The target is a GLPGLI family protein from the bacterial family Weeksellaceae; the sequence shown may be only one of its domains: MGSDNKFVDMSGQIVKRKINSFENENFTTIKFGYYTYKTNDKVDWKISNETKKVQNYTLHKATTGFGGRNWSAWFCKDIPFNEGPFKFRGLPGLIFEIQDDKQNFIYTLVKSQNLKETYPTQDFVESFFGSKAVPITEQQKQKLFMEYYNDPFAYERNNFTKTNGDWKININGKEIQNLDELNTQTKNMQELIKKYNNPAELNKAIHYPN

The binder is a 78-residue minibinder with two β-strands followed by two helices, and it starts as: MREGLSLFLLKPDDPGMIMDIYRAKPGENVQDPNKPPPPKAWLKRLLKFLKKILKHADPEAKKLLEEMIKEVEEMIKK

Predicted complex (target, then binder):
């Protein structure tokens, strides 16, 4: 019975990767919720004859189109562990370096160590905000992201309206005095969401209206 | 997303796990400066995990884990 491999970065991005498969369990936050959705994210590698040496390792180059981006990886055949960061795996050796052609994402291996014991990750991988992740479909994820985009401050707007402004709202260190200011903050947030809509899987980026 | 260390935990076989640590560098338009930090409760659980594996890490891995621990502790303190 296979365990899942787990990728965790310091910003809280989490992917569980089914062993011997390209099936992934993706985790994301949307406003106050924590969600998970399954995808099958095949990586098709083209291995070249190009090599380089890094310290005592000989690395081989491979490329792939993945997520709507062009990636280059350097892997070490002498470490026959077909893994890498994020969703990258399936090369006949450990990925030492991987980046896309526009350098939006650059990963460099700095340490690989065998630990003698297995340590549970359930408390910080499968839960967030004190609750287990809620399973959703990719279609539901897209809908939730779009709903958030359409009014990121829907909760604040409703309370401000119901209390006739008596409930104080603070956004980015600014106390909101009226609905016009809230609408300005909404438009500013929409612009930020569009600006940073540059995920590793660009082909899955949500198409927000202008 | 900020430049920093990423932890990759692999459990491919028998008792034990493989810990791969990658340094990640995001491009200019990848990181949302307004994304809130993870909740303190989550950070404390991650911190507990990092401190547990620190005891079994070799000297080079210890330095990297100490870097991660310091960053998590700073996020908790704010």
């Amino acid at each position: 019975m296979g365990s899942d491999n787990k990728f965790v970065d310091m910003s809280g991005q989490i992917v569980k990767r089914k062993i011997n498969s390209f099936e992934n369990e993706n985790f994301t936050t949307i406003k106050f919720g924590y969600y998970t959705y399954k995808t099958n994210d095949k990586v098709d590698w083209k291995i070249s004859n190009e090599t380089k040496k890094v310290q005592n390792y000989t690395l081989h180059k491979a490329t792939t189109g993945f997520g709507g981006r062009n990636w280059s990886a350097w892997f070490c055949k002498d470490i026959p562990f077909n893994e890498g960061p994020f969703k990258f795996r399936g090369l006949p050796g450990l990925i030492f370096e991987i980046q896309d052609d526009k350098q939006n994402f650059i990963y460099t291996l700095v340490k690989s160590q065998n630990l003698k014991e297995t340590y549970p990750t359930q408390d910080f991988v499968e839960s967030f905000f004190g609750s287990k992740a809620v399973p959703i479909t990719e279609q539901q994820k897209q809908k939730l992201f779009m709903e958030y985009y359409n009014d990121p401050f829907a909760y604040e707007r409703n309370n401000f309206t119901k209390t006739n402004g008596d409930w104080k709202i603070n956004i980015n260190g600014k106390e909101i005095q009226n609905l016009d200011e809230l609408n300005t903050q909404t438009k500013n947030m929409q612009e930020l969401i569009k600006k940073y809509n540059n995920p590793a899987e660009l082909n899955k980026a949500i198409h927000y209206p202008n | 997303m900020r430049e920093g260390l990423s932890l990759f935990l692999l459990k491919p076989d028998d008792p034990g796990m493989i810990m791969d640590i990658y340094r990640a560098k995001p491009g200019e338009n990848v990181q949302d400066p307004n994304k809130p930090p993870p909740p303190k409760a989550w950070l404390k659980r991650l911190l507990k995990f990092l401190k547990k594996i620190l005891k079994h890490a070799d000297p080079e891995a210890k330095k990297l884990l100490e870097e991660m621990i310091k960053e998590v502790e700073e996020m908790i303190k704010k």

The site combines strand edges with greasy patches. Binder strand 2 (M17 to K25) runs alongside the target strand from F105 to L115, trading backbone hydrogen bonds with it. Binder strand 1 (S6 to K11) does the same, more briefly, near target K6 and V8. Binder helix 1 lays W42, L46, F49 and I53 over target L115, Y119, F124 and F128. Near the start of helix 2, binder D58 and E60 form salt bridges with target K111.

Each round makes a substitution in the incumbent, the best design so far, and compares the two. Structures and verdicts alike are computed, not measured, so whether any of these designs binds in reality is unknown.

## Round 1: S6M

Binder S6 sits in strand 1, where its small polar side chain lies against target F7 and D9. The substitution is S6M, which puts a longer, oily side chain there.

In the event of S6M, predicted affinity for the target will probably stay put, so the incumbent remains the starting design. M6 keeps F7 and D9 and adds target Y107, while binder L46 picks up target M10. The extra greasy contact seems to be worth little here.

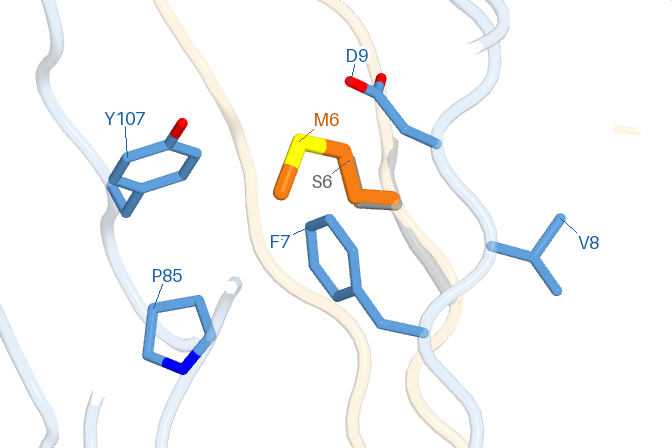
S6M in close-up, with the old side chain gray, the new one orange and target residues F7, V8, D9, P85 and Y107 blue. Throughout, dashed lines are the polar contacts of just the one model drawn; the discussion ignores those that don't recur across predictions.

## Round 2: Y22L

Binder Y22, in the middle of strand 2, packs against target G84, P85, Y107, T108 and L109. Its side chain also hydrogen-bonds to the backbone of target I95. Y22L replaces the aromatic ring with a smaller, purely oily group.

Y22L appears to impair binding to the target severely, by the model's estimate, and the incumbent stands. The variant has no reliably predicted placement on the target, so there are no new contacts to read. Leucine has neither the ring nor the hydroxyl, and losing both is a likely cause.

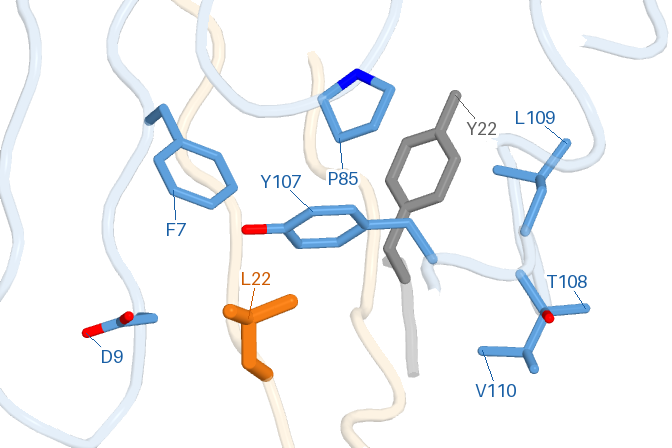
Y22L laid onto the earlier design's pose, with target residues F7, D9, P85, Y107, T108, L109 and V110.

## Round 3: L9E

Binder L9, in strand 1, pairs backbone to backbone with target K6. L9E swaps an oily side chain for a negatively charged one.

Upon L9E, the complex with the target is expected to form about as readily, and the incumbent is unchanged. The pose shifts: E9 now pairs with the backbone of target D4, placing two negative charges near each other, and packs against target T118. Elsewhere, binder E3 and L5 gain backbone bonds to target M10 and V8, and binder S6 gains a hydrogen bond to target R17. These gains may offset the charge repulsion.

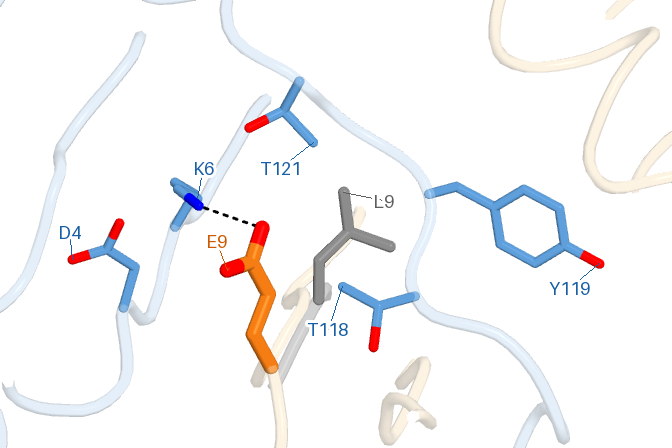
L9E in its new pose with the old binder laid over it, beside target residues D4, K6, T118, Y119 and T121.

## Round 4: H56L

Binder H56, at the end of helix 1, hydrogen-bonds through its backbone to target Q113 and rests its side chain on target Y119. H56L makes that side chain oily.

H56L was evaluated for its effect on binding to the target, and the computed call is neutral; the incumbent stays. The backbone bond to Q113 survives. The side chain trades Y119 for target L115 and E117, and binder M17 also loses its contact with Y119. One set of modest contacts seems to replace another.

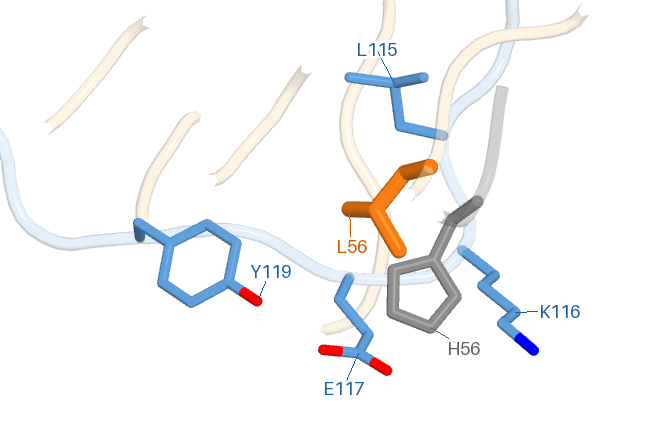
H56L in close-up, with target residues L115, K116, E117 and Y119.

## Round 5: M19D

Binder M19, in strand 2, pairs backbone to backbone with target Q113. Its side chain has no listed target contact. M19D replaces it with a shorter, negatively charged one.

The M19D form of the binder is predicted to grip the target far less tightly, so the incumbent is kept. No dependable pose emerges, and the earlier contacts do not explain so large a drop. Perhaps a charge is poorly tolerated where an oily side chain sat, upsetting the binder itself.

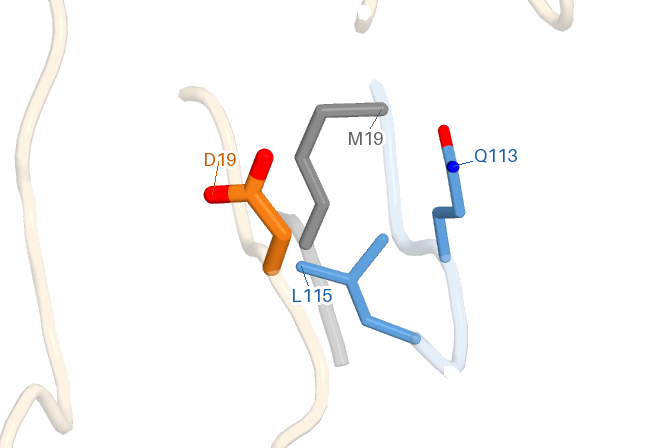
M19D in close-up, with target residues Q113 and L115.

## Round 6: K52R

Binder K52, on helix 1, lies against target Y119. K52R keeps the positive charge and changes the shape of the group carrying it.

In the event of K52R, modelled affinity for the target will probably stay put, and the incumbent carries on. R52 rests on the same tyrosine, as might be expected when one long, positively charged side chain replaces another.

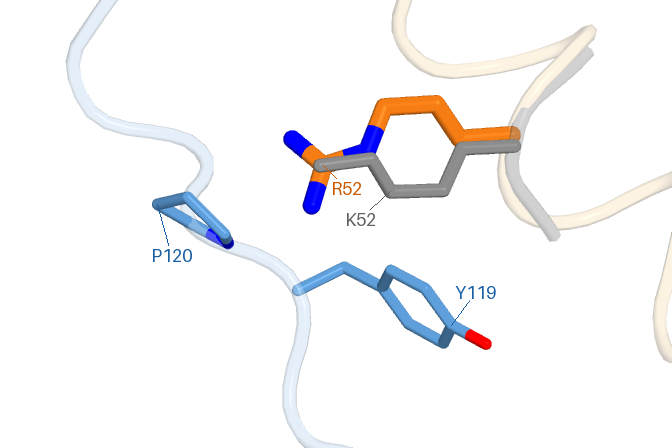
K52R in close-up, with target residues Y119 and P120.

## Round 7: M68I

Binder M68, on helix 2, packs against target M10. M68I exchanges a long, flexible oily side chain for a more compact one.

M68I appears to improve binding to the target, according to the prediction, and the variant becomes the new incumbent. I68 still touches M10. The gains lie elsewhere: binder L9 reaches target E83, P12 reaches I19 and R23 reaches V110. The local contact does not explain the improvement; a small adjustment in how the whole binder sits is possible.

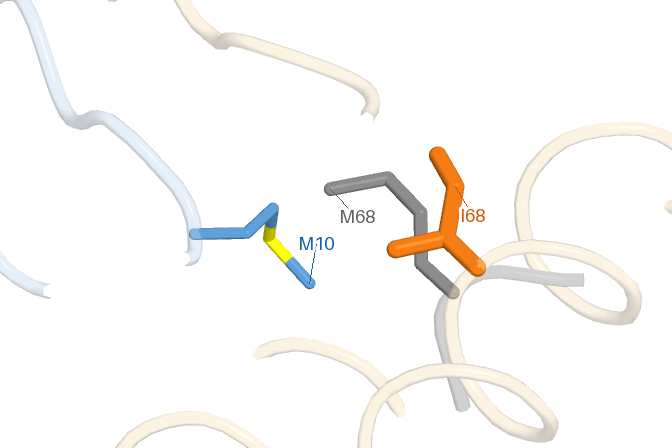
M68I in close-up, with target residue M10.

## Round 8: Y22F

Round 8 returns to binder Y22, with its packing against target G84, P85, Y107, T108 and L109 and its side-chain bond to the backbone of I95. Y22F keeps the ring and removes only the hydroxyl.

Upon Y22F, the complex with the target is expected to form less readily, and the incumbent holds. F22 retains every packing contact but loses the bond to I95. Contacts from binder K11 to target E83 and from binder P12 to target N5 and I19 vanish too. The missing hydroxyl probably accounts for at least part of the loss, which is milder than the one predicted for Y22L.

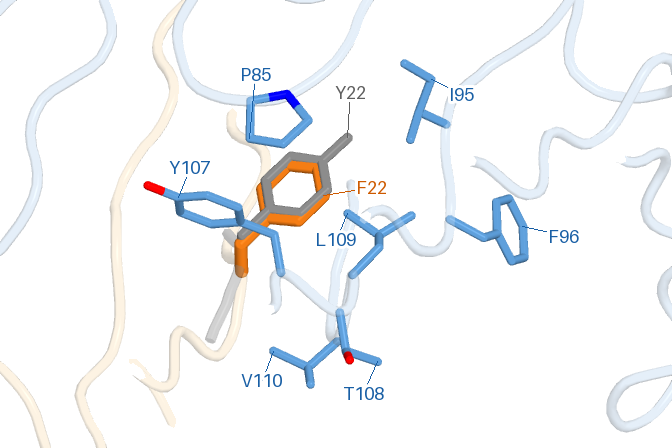
Y22F in close-up, with target residues P85, I95, F96, Y107, T108, L109 and V110.

## Round 9: P26I

Binder P26, at the end of strand 2, only grazes target N104. P26I introduces a larger oily side chain.

P26I was evaluated for its effect on binding to the target, and the predicted call is favorable. The incumbent now carries both M68I and P26I. I26 makes light contact with target F105 and Y107 as well as N104. Binder F8 gains target P85, L10 gains E83, and K11 gains a hydrogen bond to T121, while binder L7 gives up packing on target F7, D9 and Y107. More oily surface beside two target aromatics is a plausible benefit.

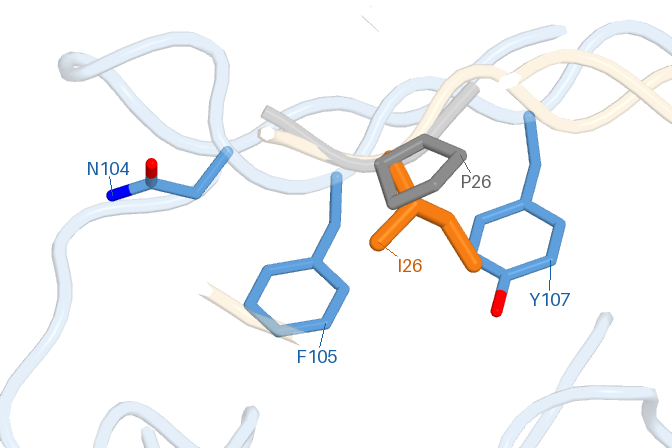
P26I in close-up, with target residues N104, F105 and Y107.

## Round 10: K11D

Binder K11, at the end of strand 1, now packs against target T121 and hydrogen-bonds to it. K11D turns a long positive side chain into a short negative one.

The K11D form of the binder is predicted to grip the target far less tightly, so the incumbent stays. D11 leaves T121 and lies against target S3. Binder M19 gains target L115, but D32 loses Y196 and P38 loses F128. The reversed charge and shorter reach are the likely trouble.

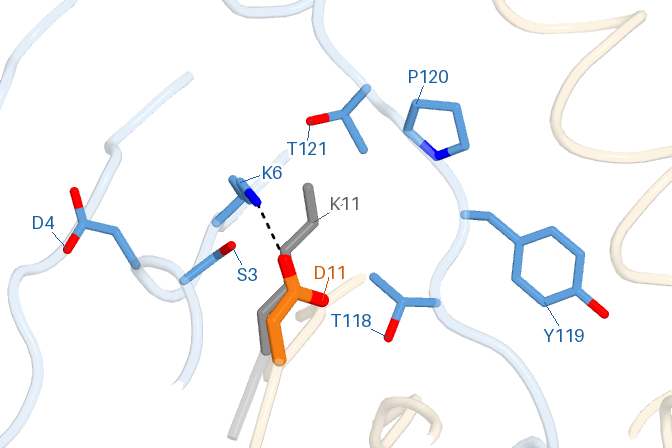
K11D in close-up, with target residues S3, D4, K6, T118, Y119, P120 and T121.

## Round 11: N34Y

Binder N34 lies in the loop between strand 2 and helix 1, with no steady target contact. N34Y offers a large aromatic side chain in its place.

In the event of N34Y, computed affinity for the target will probably stay put, and the incumbent is retained. Y34 merely brushes target Y148 and M189. Binder S6 regains target F7 and D9, and F8 gains N5, but F8 loses P85, L10 loses E83 and K11 loses its hydrogen bond to T121. Since that last bond goes at no predicted cost, its loss alone probably does not explain the K11D result.

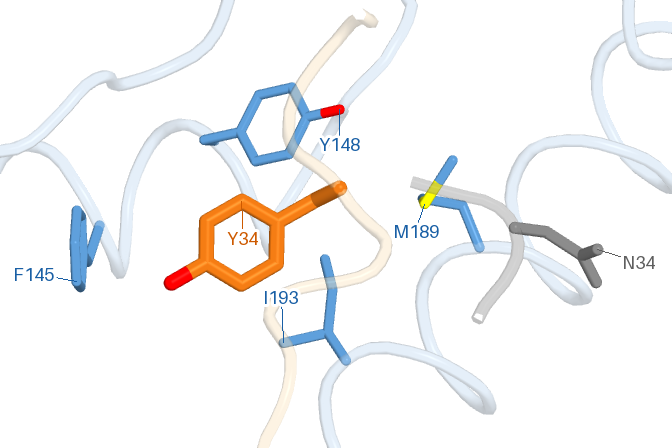
N34Y in its new pose with the old binder laid over it, beside target residues F145, Y148, M189 and I193.

## Round 12: I53W

Binder I53, on helix 1, packs against target L115 and Y119. I53W puts a much bulkier aromatic group in the same place.

I53W appears to impair binding to the target badly, in the model's judgment, and the incumbent remains. W53 touches the same two residues. Binder I21 gains target K111 and P33 gains L192 and I193, yet D32 loses Y196, P38 loses F128 and W42 loses its hydrogen bond to the backbone of F124. The added bulk may push neighboring parts of the binder out of place.

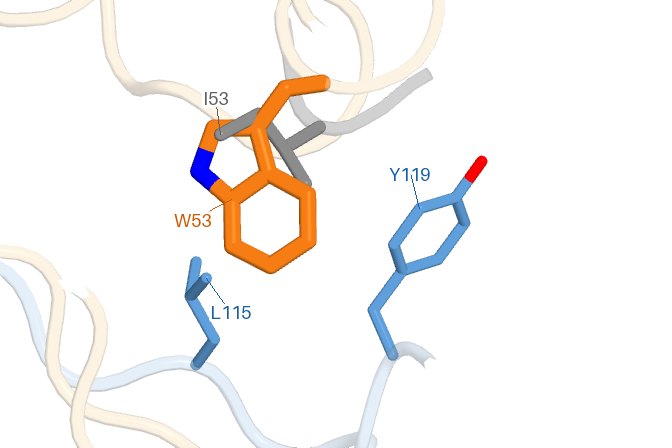
I53W in close-up, with target residues L115 and Y119.

## Round 13: G16Y

Binder G16, in the loop before strand 2, hydrogen-bonds through its backbone to target T118. G16Y gives this position a large side chain.

Upon G16Y, the complex with the target is expected to form less readily, and the incumbent is kept. Y16 packs against target K116, but the bond to T118 is gone. New contacts from binder F8 to target N5, M19 to L115 and I21 to K111 do not make up for it. The large side chain probably fits poorly where glycine had room.

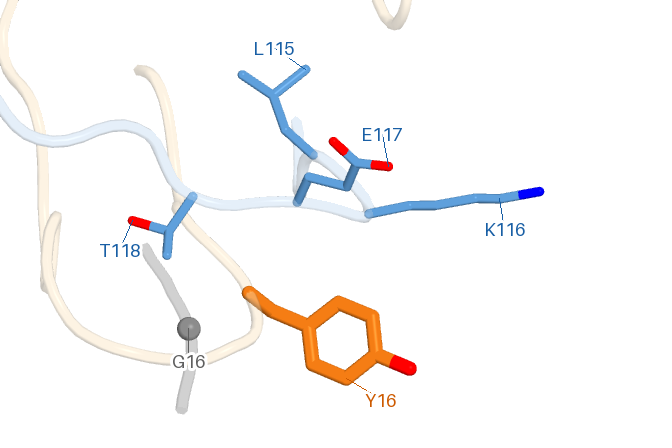
G16Y in close-up, with target residues L115, K116, E117 and T118.

## Round 14: L10I

Binder L10, in strand 1, packs against target E83. L10I substitutes an oily side chain of the same size but different branching.

L10I was evaluated for its effect on binding to the target, and the predicted call is neutral, leaving the incumbent in place. I10 still meets E83, binder I21 gains target K111, and binder W42 gains a hydrogen bond to the backbone of S127. So close a match in size and polarity would be expected to change little.

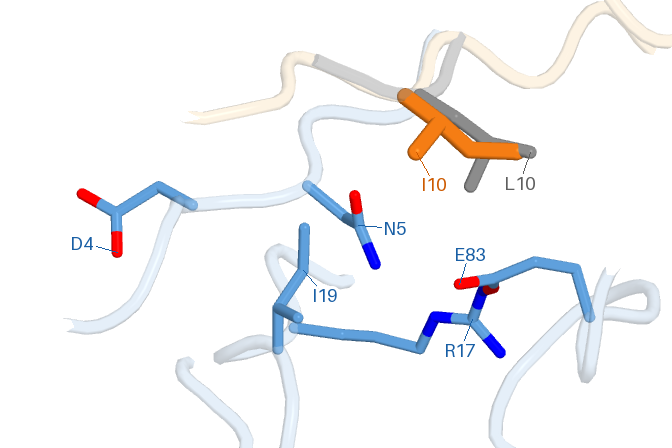
L10I in close-up, with target residues D4, N5, R17, I19 and E83.

## Round 15: R23E

Binder R23, in strand 2, pairs backbone to backbone with target T108. R23E reverses the charge of its side chain.

The R23E form of the binder is predicted to grip the target about as tightly, and the incumbent is unchanged. The backbone pairing persists. This suggests that the backbone matters more here than the charge on the side chain.

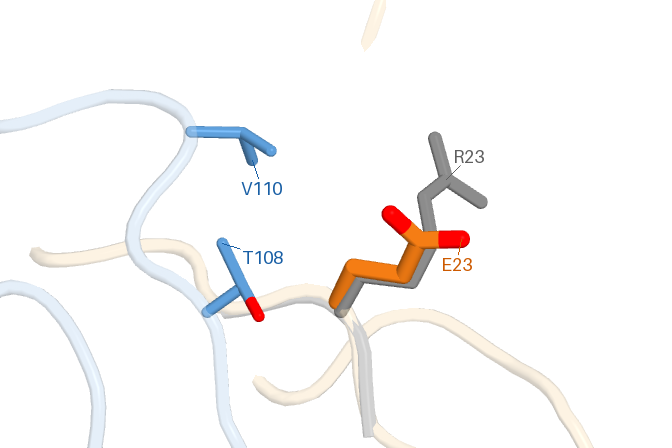
R23E in close-up, with target residues T108 and V110.

## Round 16: Q31L

Binder Q31, in the loop after strand 2, makes only passing contact with target S11 and Y196. Q31L replaces a polar side chain with an oily one.

In the event of Q31L, predicted affinity for the target will probably stay put, and the incumbent continues. L31 settles more firmly against S11, but an oily group gains little from a small polar partner.

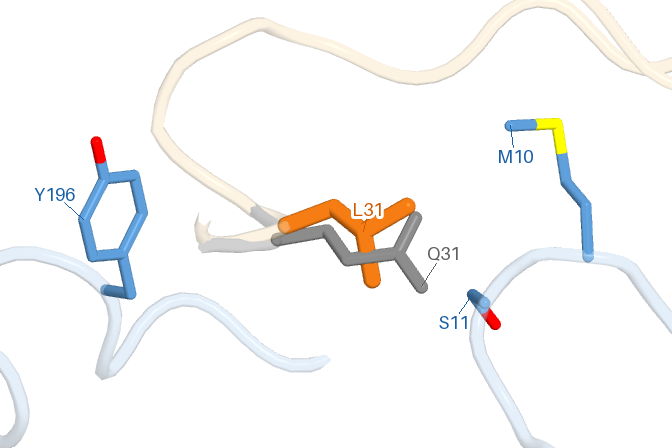
Q31L in close-up, with target residues M10, S11 and Y196.

## Round 17: Y22K

Binder Y22 comes up once more, packed against target P85, Y107, T108 and L109 and bonded to the backbone of I95. Y22K substitutes a long, positively charged chain for the ring.

Y22K appears to impair binding to the target severely, again by prediction, and the incumbent stands. As with Y22L, the model offers no pose worth reading. Lysine has length and polarity but no aromatic ring, which is probably a large part of what is missing.

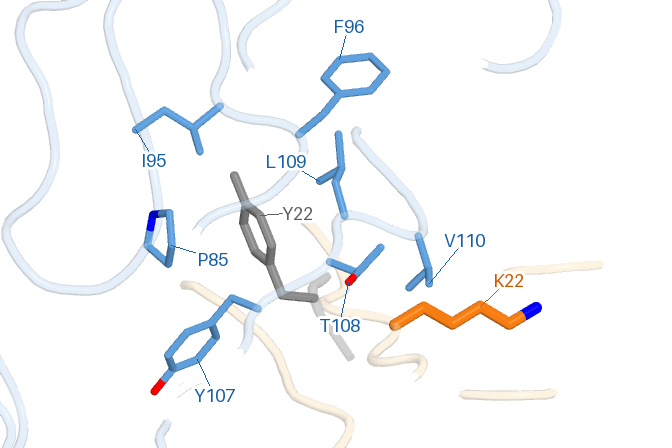
Y22K laid onto the earlier design's pose, with target residues P85, I95, F96, Y107, T108, L109 and V110.

## What this target wants from a binder

The best design overall is the starting binder with M68I and P26I, and it is predicted to bind far better than the start: MREGLSLFLLKPDDPGMIMDIYRAKIGENVQDPNKPPPPKAWLKRLLKFLKKILKHADPEAKKLLEEIIKEVEEMIKK

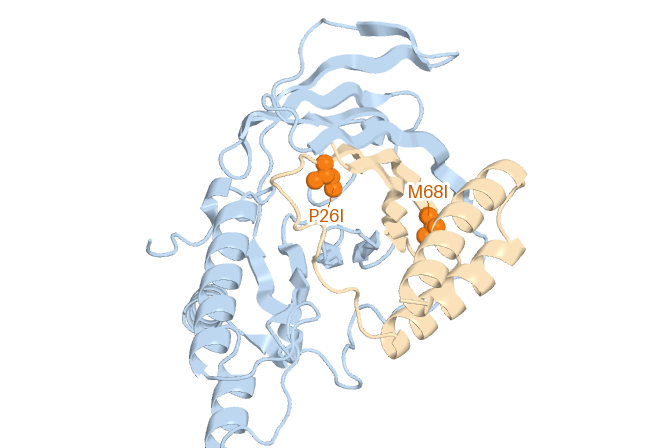
The whole final complex, with the target pale blue, the binder pale orange and the side chains changed by M68I and P26I as orange spheres.

The predictions favor a binder strand that pairs with the target's F105 to L115 strand and carries a tyrosine at position 22. Phenylalanine there is predicted to be worse, and leucine and lysine far worse, so both ring and hydroxyl appear to matter. At position 26, an oily side chain near target F105 and Y107 is favored over proline. Isoleucine at 68 is favored over methionine, though the contacts do not show why, and P26I was tried only with M68I already present.

Other positions call mostly for restraint. The predictions favor keeping glycine at 16, a mid-sized oily residue at 53, a positive charge at 11 and an oily residue at 19; each rests on a single unfavorable substitution. Positions 6, 9, 10, 23, 31, 34, 52 and 56 tolerated the one change tried at each, so they look like places to adjust other properties. Binder W42 and F49 against target F124, and binder D58 and E60 with target K111, recur in the final model but were never varied, so their importance is inferred from contacts alone.

What to avoid, on these predictions, is losing the tyrosine at 22, adding bulk at 16 or 53, and placing a negative charge at 11 or 19. Negative charge is not penalized everywhere, since L9E and R23E came out neutral. A new contact is no guarantee of a gain either: several substitutions added them with no predicted benefit.